Interviewer: What is the target, and where does the binder sit?

Designer: It is a DUF2171 domain-containing protein from Deinococcus sp. The binder, a nanobody, sits against a patch of helices, strands and adjoining loops. Every structure and outcome here is computed, so each is plausible but unconfirmed by measurement.

Interviewer: The target sequence is: MTNNDMGQSGMEAVDKALDQELRDAITEHLQVKDSNGEHVGTVDHMDGDRVKLTRSDSVDGQHHYLNLSDVKSADAVAVYLEKPRAELDFQTE

The starting nanobody is: QVKLQQSGGGLVQPGGSLRLSCAASESFDGRYYMGWYRQAPGNQRELVATITDGGSTNYADSVKGRFTISRDNAKNTVYLQMNNLEPGDTAVYYCNLLLKDRSGIFYYYWGQGTQVTVSS

This is the structural model for those sequences.
């Protein structure tokens, strides 16, 4: 199901459907892996343009966030990031 | 592996025009859009314009009426025509491709970025 089925004007609603599909696919429990294949966290949920990571899988017990622009690809198992962990900008609330 | 190659940036006076190009290194299959984002120093990367595989376009409010996105499918290339440029358009412009392949896997591709500077 794409966002363009919401009855928006055909010109504006159609152009965002695929972006929303990506955001909907980044769901809780997906692994998050850096460019070296190393586990860096587990998805809690999308928070705007950021991927919020779980506290339970965090080294300091806090939620960390990554920008969606750091994502290289995503499948049903994991979100794969563009950079190694040392180069990623993990944000806190 | 798709690579996005950008060209066409530079320095221009206010009121001037530039045309950006972004060529994909190979054809790709699936549902997709291509477009541009831009990032000025100290700001988050922001959407400028997109065009879908079906040809639908979308523009940020700040550029509507001044910028036009277009696509040449034979060359796997998108263009951004930027008219009546203002100092506020100064930024690094990034071409991007969001692809969902036939297996349902999402890929984000980004170009290397090109500097656009609007200064008197």
């Amino acid at each position: 199901m794409t966002n363009n089925d919401m009855g928006q004007s055909g010109m504006e609603a159609v152009d965002k459907a695929l972006d929303q599909e990506l955001r909907d696919a980044i769901t809780e429990h997906l692994q998050v892996k850096d460019s070296n294949g190393e586990h860096v966290g587990t998805v809690d949920h999308m928070d705007g343009d950021r991927v919020k990571l779980t506290r339970s899988d965090s080294v300091d017990g806090q939620h960390h966030y990554l920008n969606l622009s750091d994502v290289k690809s995503a499948d049903a198992v994991a979100v794969y990031l563009e950079k190694p962990r040392a180069e990623l900008d993990f944000q806190t609330e | 592996q798709v690579k996005l190659q950008q060209s066409g940036g530079g320095l221009v006076q206010p009121g001037g025009s530039l045309r950006l190009s972004c060529a994909a290194s190979e054809s790709f299959d699936g549902r997709y859009y291509m477009g541009w984002y831009r990032q000025a120093p100290g700001n988050q990367r922001e959407l400028v314009a997109t065009i879908t595989d079906g040809g639908s376009t979308n523009y940020a409010d700040s550029v509507k009426g001044r910028f036009t996105i277009s696509r040449d499918n034979a060359k796997n290339t998108v263009y951004l025509q930027m008219n009546n440029l203002e100092p506020g358009d100064t930024a690094v412009y990034y071409c991007n491709l969001l692809l969902k392949d036939r297996s349902g896997i999402f890929y984000y591709y980004w170009g290397q970025g090109t500097q656009v500077t609007v200064s008197s």

Numbering runs sequentially along each chain, without an antibody scheme. Calling the best design so far the template, what does Tyr108Gln in the binder's CDR3 do?

Designer: It is expected to help. Tyrosine rests against target Leu22, Leu68 and Val71, whereas glutamine hydrogen-bonds to the backbone of Leu68 and Val71. Both keep a main-chain bond with target Lys72. The amide probably suits the backbone groups available here. This mutant becomes the template.

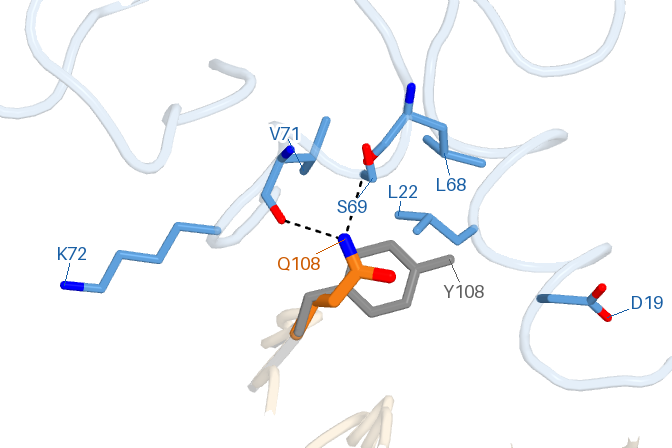
Tyr108Gln, with the old side chain gray, the new one orange, and target residues including Leu68, Val71 and Lys72 blue. Each close-up shows one of several predicted models, with close polar atoms joined by dashes; a bond that most other predictions lack is treated as absent in the text.

Interviewer: What about Leu98Ala/Ile105Leu, also in CDR3?

Designer: It comes out far behind in the prediction. Leu98 lies against target Leu18, Asp19 and Leu22, and Ile105 against Asp75, but the mutant cannot be placed reliably. Losing leucine's bulk at 98 is a plausible cause, though the replacements aren't separated.

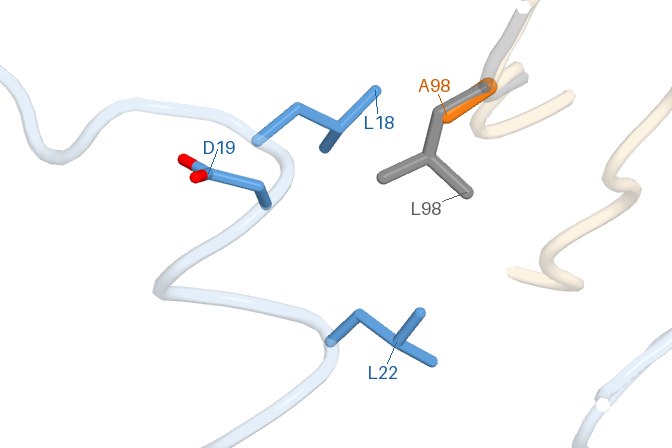
Leu98Ala laid onto the template's pose, with target Leu18, Asp19 and Leu22.

Interviewer: And Tyr33Ile/Tyr107Trp?

Designer: The modelled interaction gets stronger. In CDR1, Ile33 keeps tyrosine's contact with target Leu18 but gives up its packing and hydrogen bond with Asp19. In CDR3, Trp107 meets target Ser73 just as tyrosine does. These contacts don't explain the gain, and both replacements carry forward together.

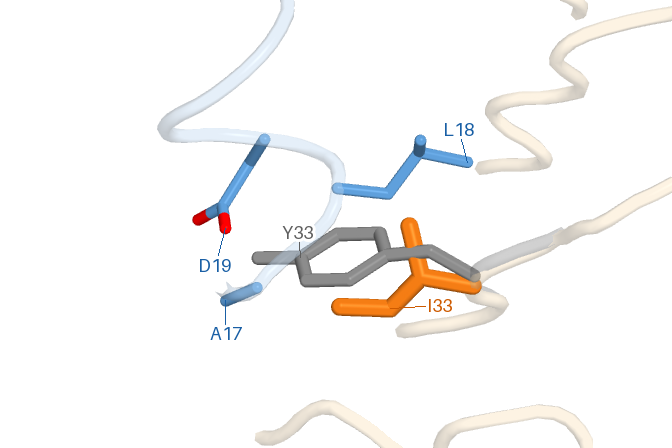
Tyr33Ile beside target Ala17, Leu18 and Asp19.

Interviewer: How does Lys100Phe, in CDR3, fare?

Designer: It is predicted to bind much worse. Lysine lies along target Leu18 and forms a salt bridge with Glu21. Phenylalanine touches Glu21 but cannot pair with its charge. The binder shifts, finding contacts elsewhere while its Leu98 leaves target Leu18 and Asp19, and its Arg31 loses a hydrogen bond to the backbone of target Lys16.

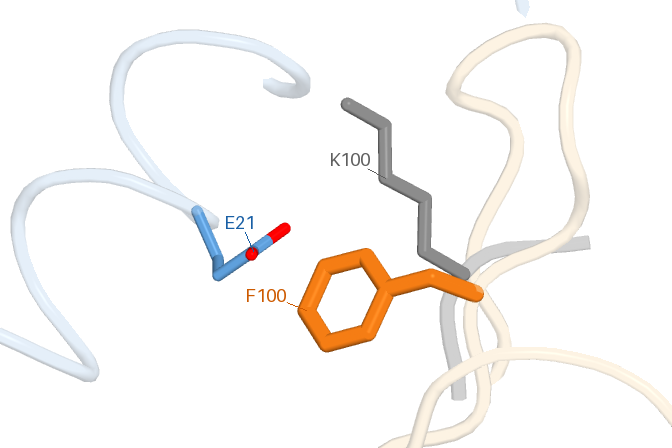
Lys100Phe near target Glu21, with the old binder laid onto the new pose.

Interviewer: What happens with Ile33Tyr/Phe106Tyr?

Designer: It scores about level with the template, which stays. Tyr33 reaches target Ala17 and Asp19 as well as Leu18. In CDR3, Tyr106 keeps phenylalanine's contacts with target Leu18, Glu21, Leu22 and Ala25 and its main-chain bond with Ala74, adding a hydrogen bond to Glu21. The pose moves, and the extra contacts bring no net gain.

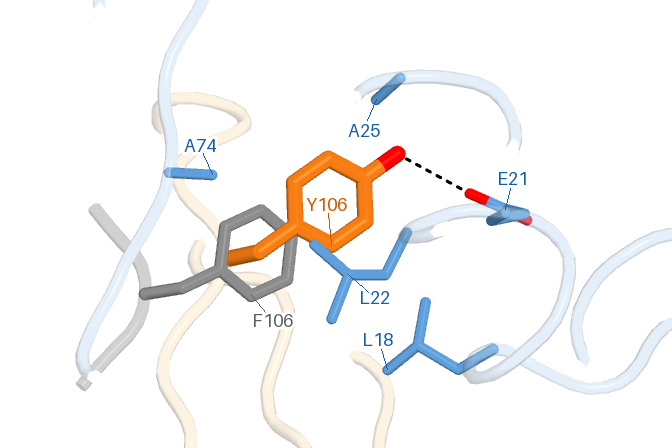
Phe106Tyr among target Leu18, Glu21, Leu22, Ala25 and Ala74.

Interviewer: And Tyr32Phe/Phe106Leu?

Designer: That pair is expected to hurt badly. Position 32, in CDR1, loses its faint touch on target Leu18, Leu106 no longer reaches Leu18 or Ala25, and the binder moves. Reduced coverage of the target helix may matter, but either replacement could contribute.

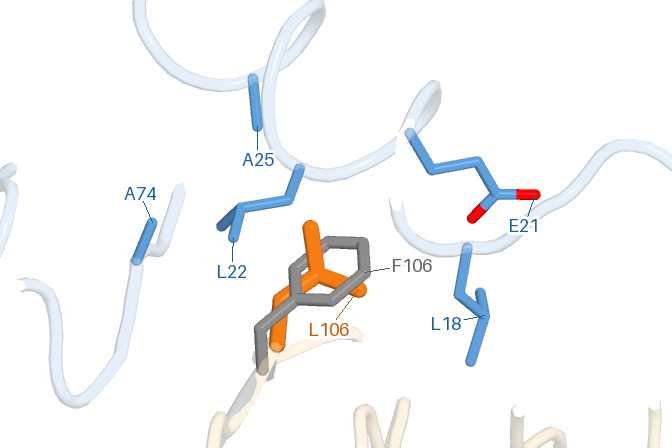
Phe106Leu with target Leu18, Glu21, Leu22 and Ala25.

Interviewer: What does Tyr32Arg do alone?

Designer: The prediction hardly changes, so Tyr32 stays. Either side chain only grazes target Leu18, which suggests this position contributes little directly.

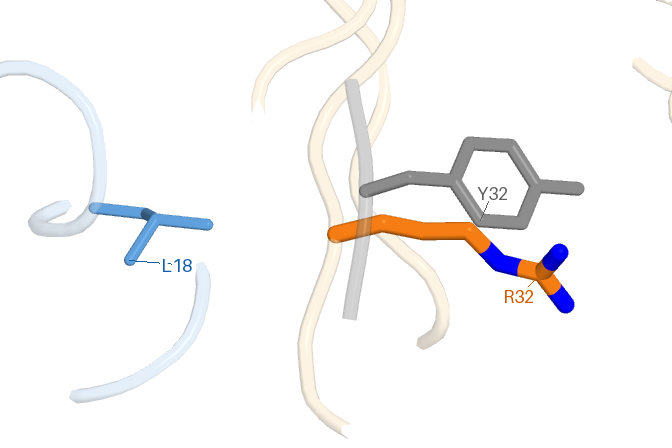
Tyr32Arg beside target Leu18.

Interviewer: How about Leu98Tyr?

Designer: The modelled interaction gets much weaker. Of leucine's target partners, Leu18, Asp19 and Leu22, tyrosine retains only Leu22. The pose changes, and binder Ile105 comes off target Asp75. The long, flat side chain probably fits this spot less well than compact, branched leucine.

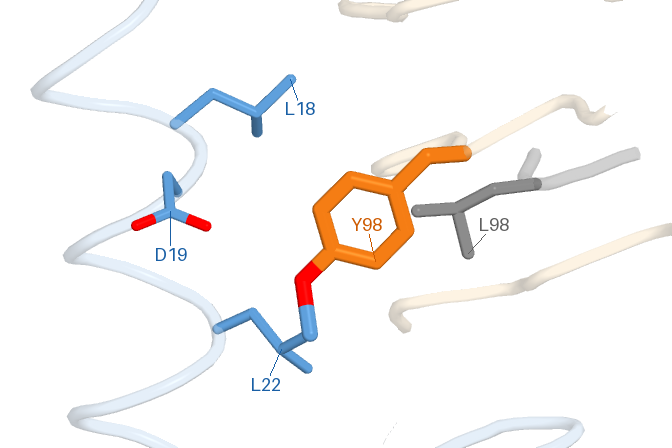
Leu98Tyr with target Leu18, Asp19 and Leu22.

Interviewer: And Leu99Ser/Phe106Ile, both in CDR3?

Designer: It comes out roughly even in the prediction and isn't kept. Position 99 skims target Leu18 either way. Ile106 holds target Glu21 and Leu22 but loses Leu18, Ala25 and the Ala74 bond, while binder Leu98 leaves Leu22. New contacts may compensate: binder Trp107 and Tyr109 meet target Lys72, and Gln108 meets Leu22.

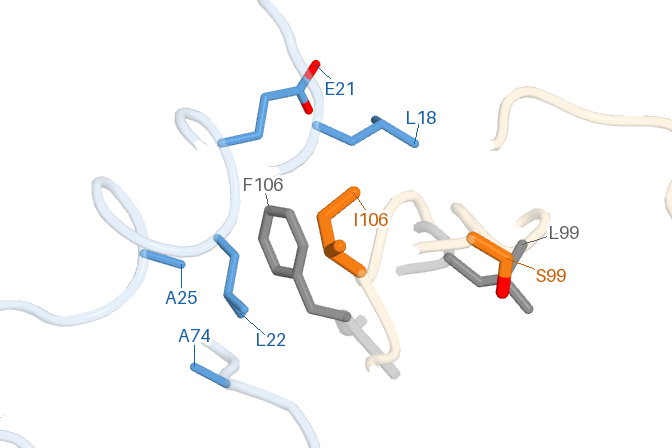
Leu99Ser/Phe106Ile with target Leu18, Glu21, Leu22, Ala25 and Ala74.

Interviewer: What about Ile105Thr?

Designer: It is predicted to bind about equally well, leaving the template unchanged. Both side chains rest on target Asp75, so this spot seems to accept a smaller, polar residue.

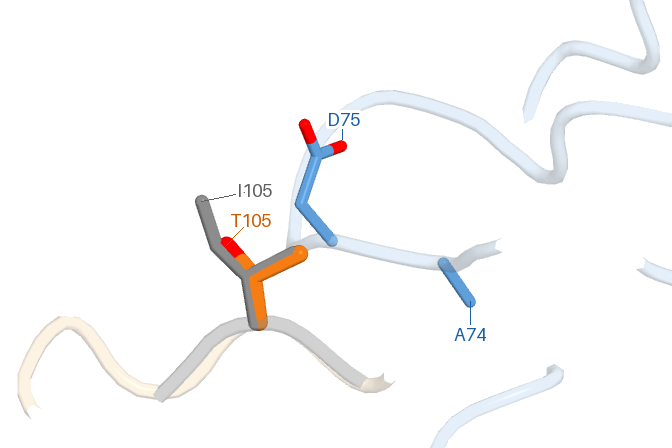
Ile105Thr near target Ala74 and Asp75.

Interviewer: What does Lys100Tyr do?

Designer: It scores far below the template. Tyrosine keeps the contact with target Leu18, but the Glu21 salt bridge disappears, the binder shifts, and its Ile105 leaves target Asp75. With both aromatic replacements faring poorly, lysine's charge, and perhaps its flexibility, seems important.

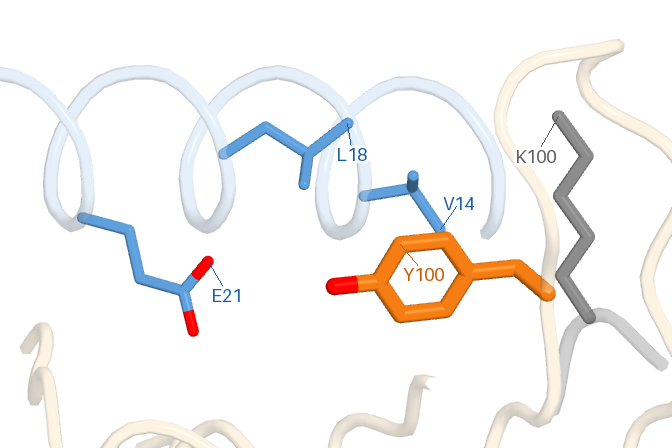
Lys100Tyr near target Val14, Leu18 and Glu21, with the old binder laid onto the new pose.

Interviewer: And Leu99Thr?

Designer: It comes out ahead in the prediction. Threonine, like leucine, only brushes target Leu18, and binder Ile105 loses its contact with target Asp75, so the contacts offer no explanation. A beta-branched residue might favor a useful loop shape, but that is conjecture. Thr99 joins the template.

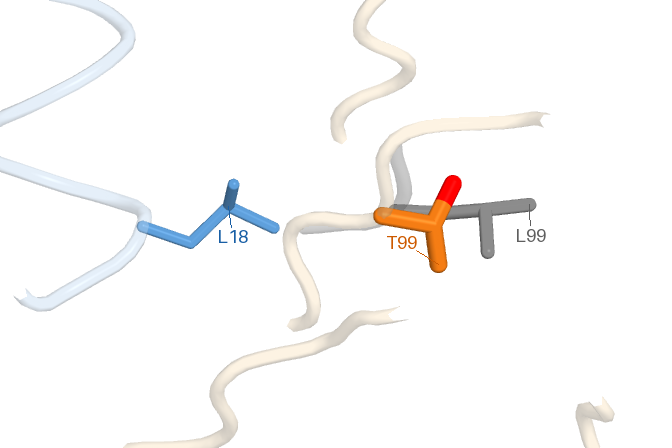
Leu99Thr beside target Leu18.

Interviewer: How does Ile33Arg fare?

Designer: The modelled interaction stays about as strong. In this template, Ile33 touches target Leu18 and Asp19. Arginine forms a salt bridge with Asp19 but leaves Leu18, as does binder Phe106, while Ile105 regains target Asp75. Charge pairing may simply offset lost hydrophobic contact. Ile33 remains.

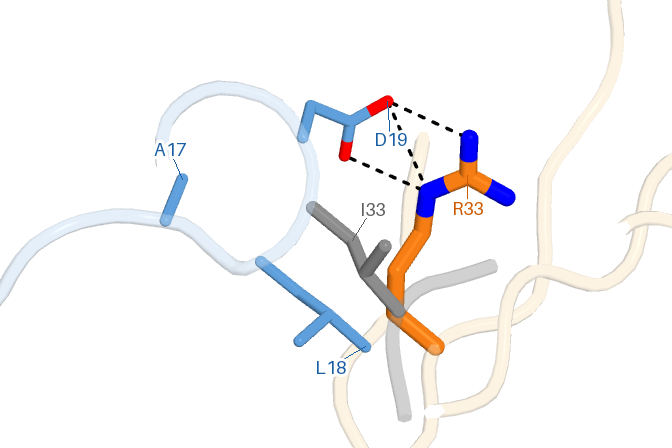
Ile33Arg with target Ala17, Leu18 and Asp19.

Interviewer: What about Thr99Leu/Gln108Phe?

Designer: It is predicted to bind worse. Leu99 has no consistent target contact. Phe108 nestles against target Leu22, Leu68, Val71 and Lys72, but cannot make glutamine's side-chain hydrogen bonds. Binder Leu98 also loses target Asp19, and framework Trp110 loses its bond to the backbone of target Ser69. Because the pair also undoes Thr99, phenylalanine can't take all the blame.

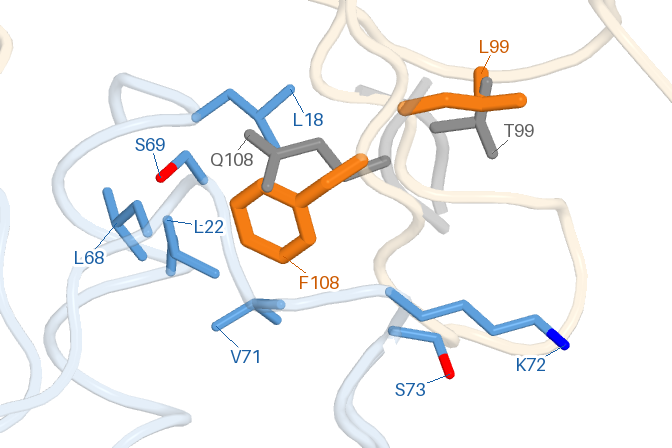
Thr99Leu/Gln108Phe with target Leu18, Leu22, Leu68, Val71 and Lys72.

Interviewer: And Gln108His?

Designer: It is expected to hurt a great deal. Histidine keeps the bonds to the backbone of target Val71 and Lys72 and leans on Lys72, but loses the bond to Leu68. Polarity alone seems insufficient: the rigid ring probably cannot reproduce the geometry of glutamine's amide.

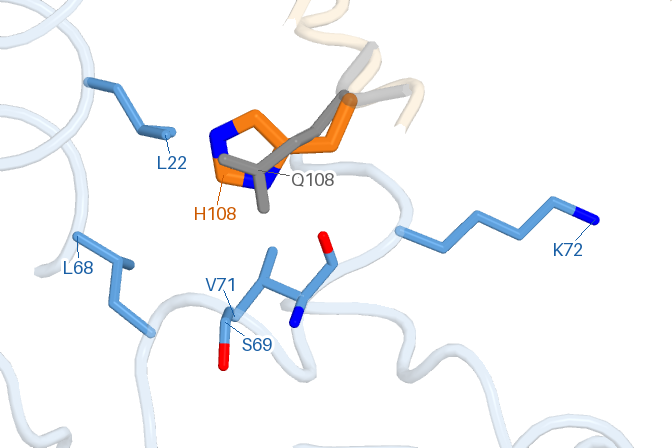
Gln108His beside target Leu68, Val71 and Lys72.

Interviewer: What happens with Thr99Val/Phe106Leu?

Designer: This mutant scores below the template. Val99 lacks threonine's hydroxyl but still grazes target Leu18. Leu106 keeps target Leu18, Glu21, Leu22 and the Ala74 bond, yet falls short of Ala25. Either replacement could be responsible.

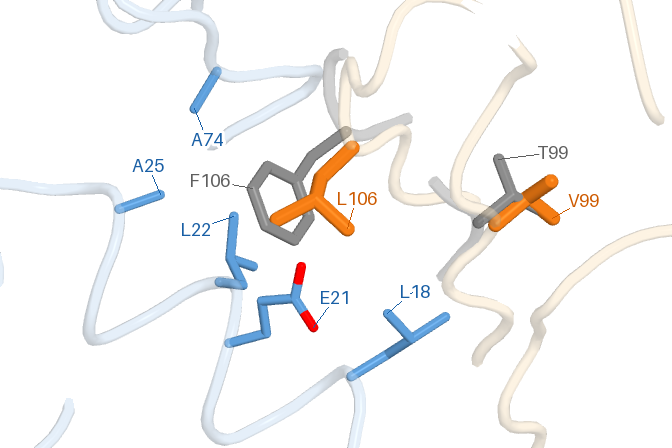
Thr99Val/Phe106Leu with target Leu18, Glu21, Leu22 and Ala25.

Interviewer: Which design is best overall?

Designer: The one carrying Tyr33Ile/Leu99Thr/Tyr107Trp/Tyr108Gln. It is predicted to bind far better than the starting nanobody, with a confidently modelled interface. Its sequence is: QVKLQQSGGGLVQPGGSLRLSCAASESFDGRYIMGWYRQAPGNQRELVATITDGGSTNYADSVKGRFTISRDNAKNTVYLQMNNLEPGDTAVYYCNLLTKDRSGIFWQYWGQGTQVTVSS

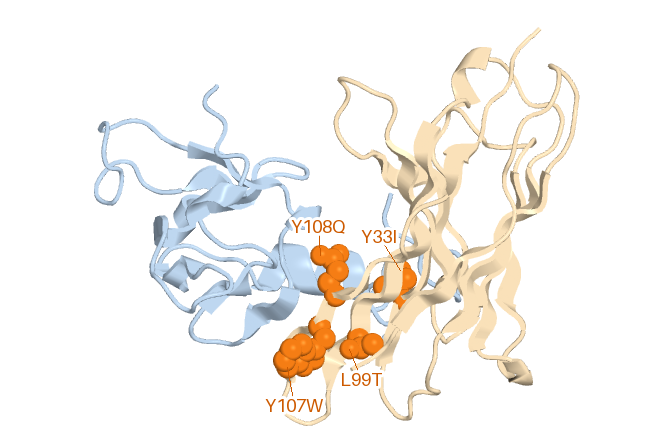
The final complex, with the target pale blue, the binder pale orange and side chains that differ from the start as orange spheres.

Interviewer: So what does this target want from a binder?

Designer: The predictions favor hydrophobic cover over target Leu18 and Leu22, with positive charge beside Glu21. Binder Leu98 and Phe106 supply much of the cover, helped by Ile33, while Lys100 and Arg31 supply the salt bridges. Alongside, the main chain at binder positions 106 and 108 pairs with target Ala74 and Lys72, and glutamine is favored at 108, where it reaches the backbone of target Leu68 and Val71. Threonine is preferred to leucine at 99, for reasons the contacts don't reveal.

There is room for arginine at binder positions 32 or 33 and threonine at 105. Position 106 is less settled: tyrosine and isoleucine appear in neutral pairs, leucine only in losing ones. The predictions argue most clearly against aromatic rings at 100, tyrosine at 98 and histidine at 108.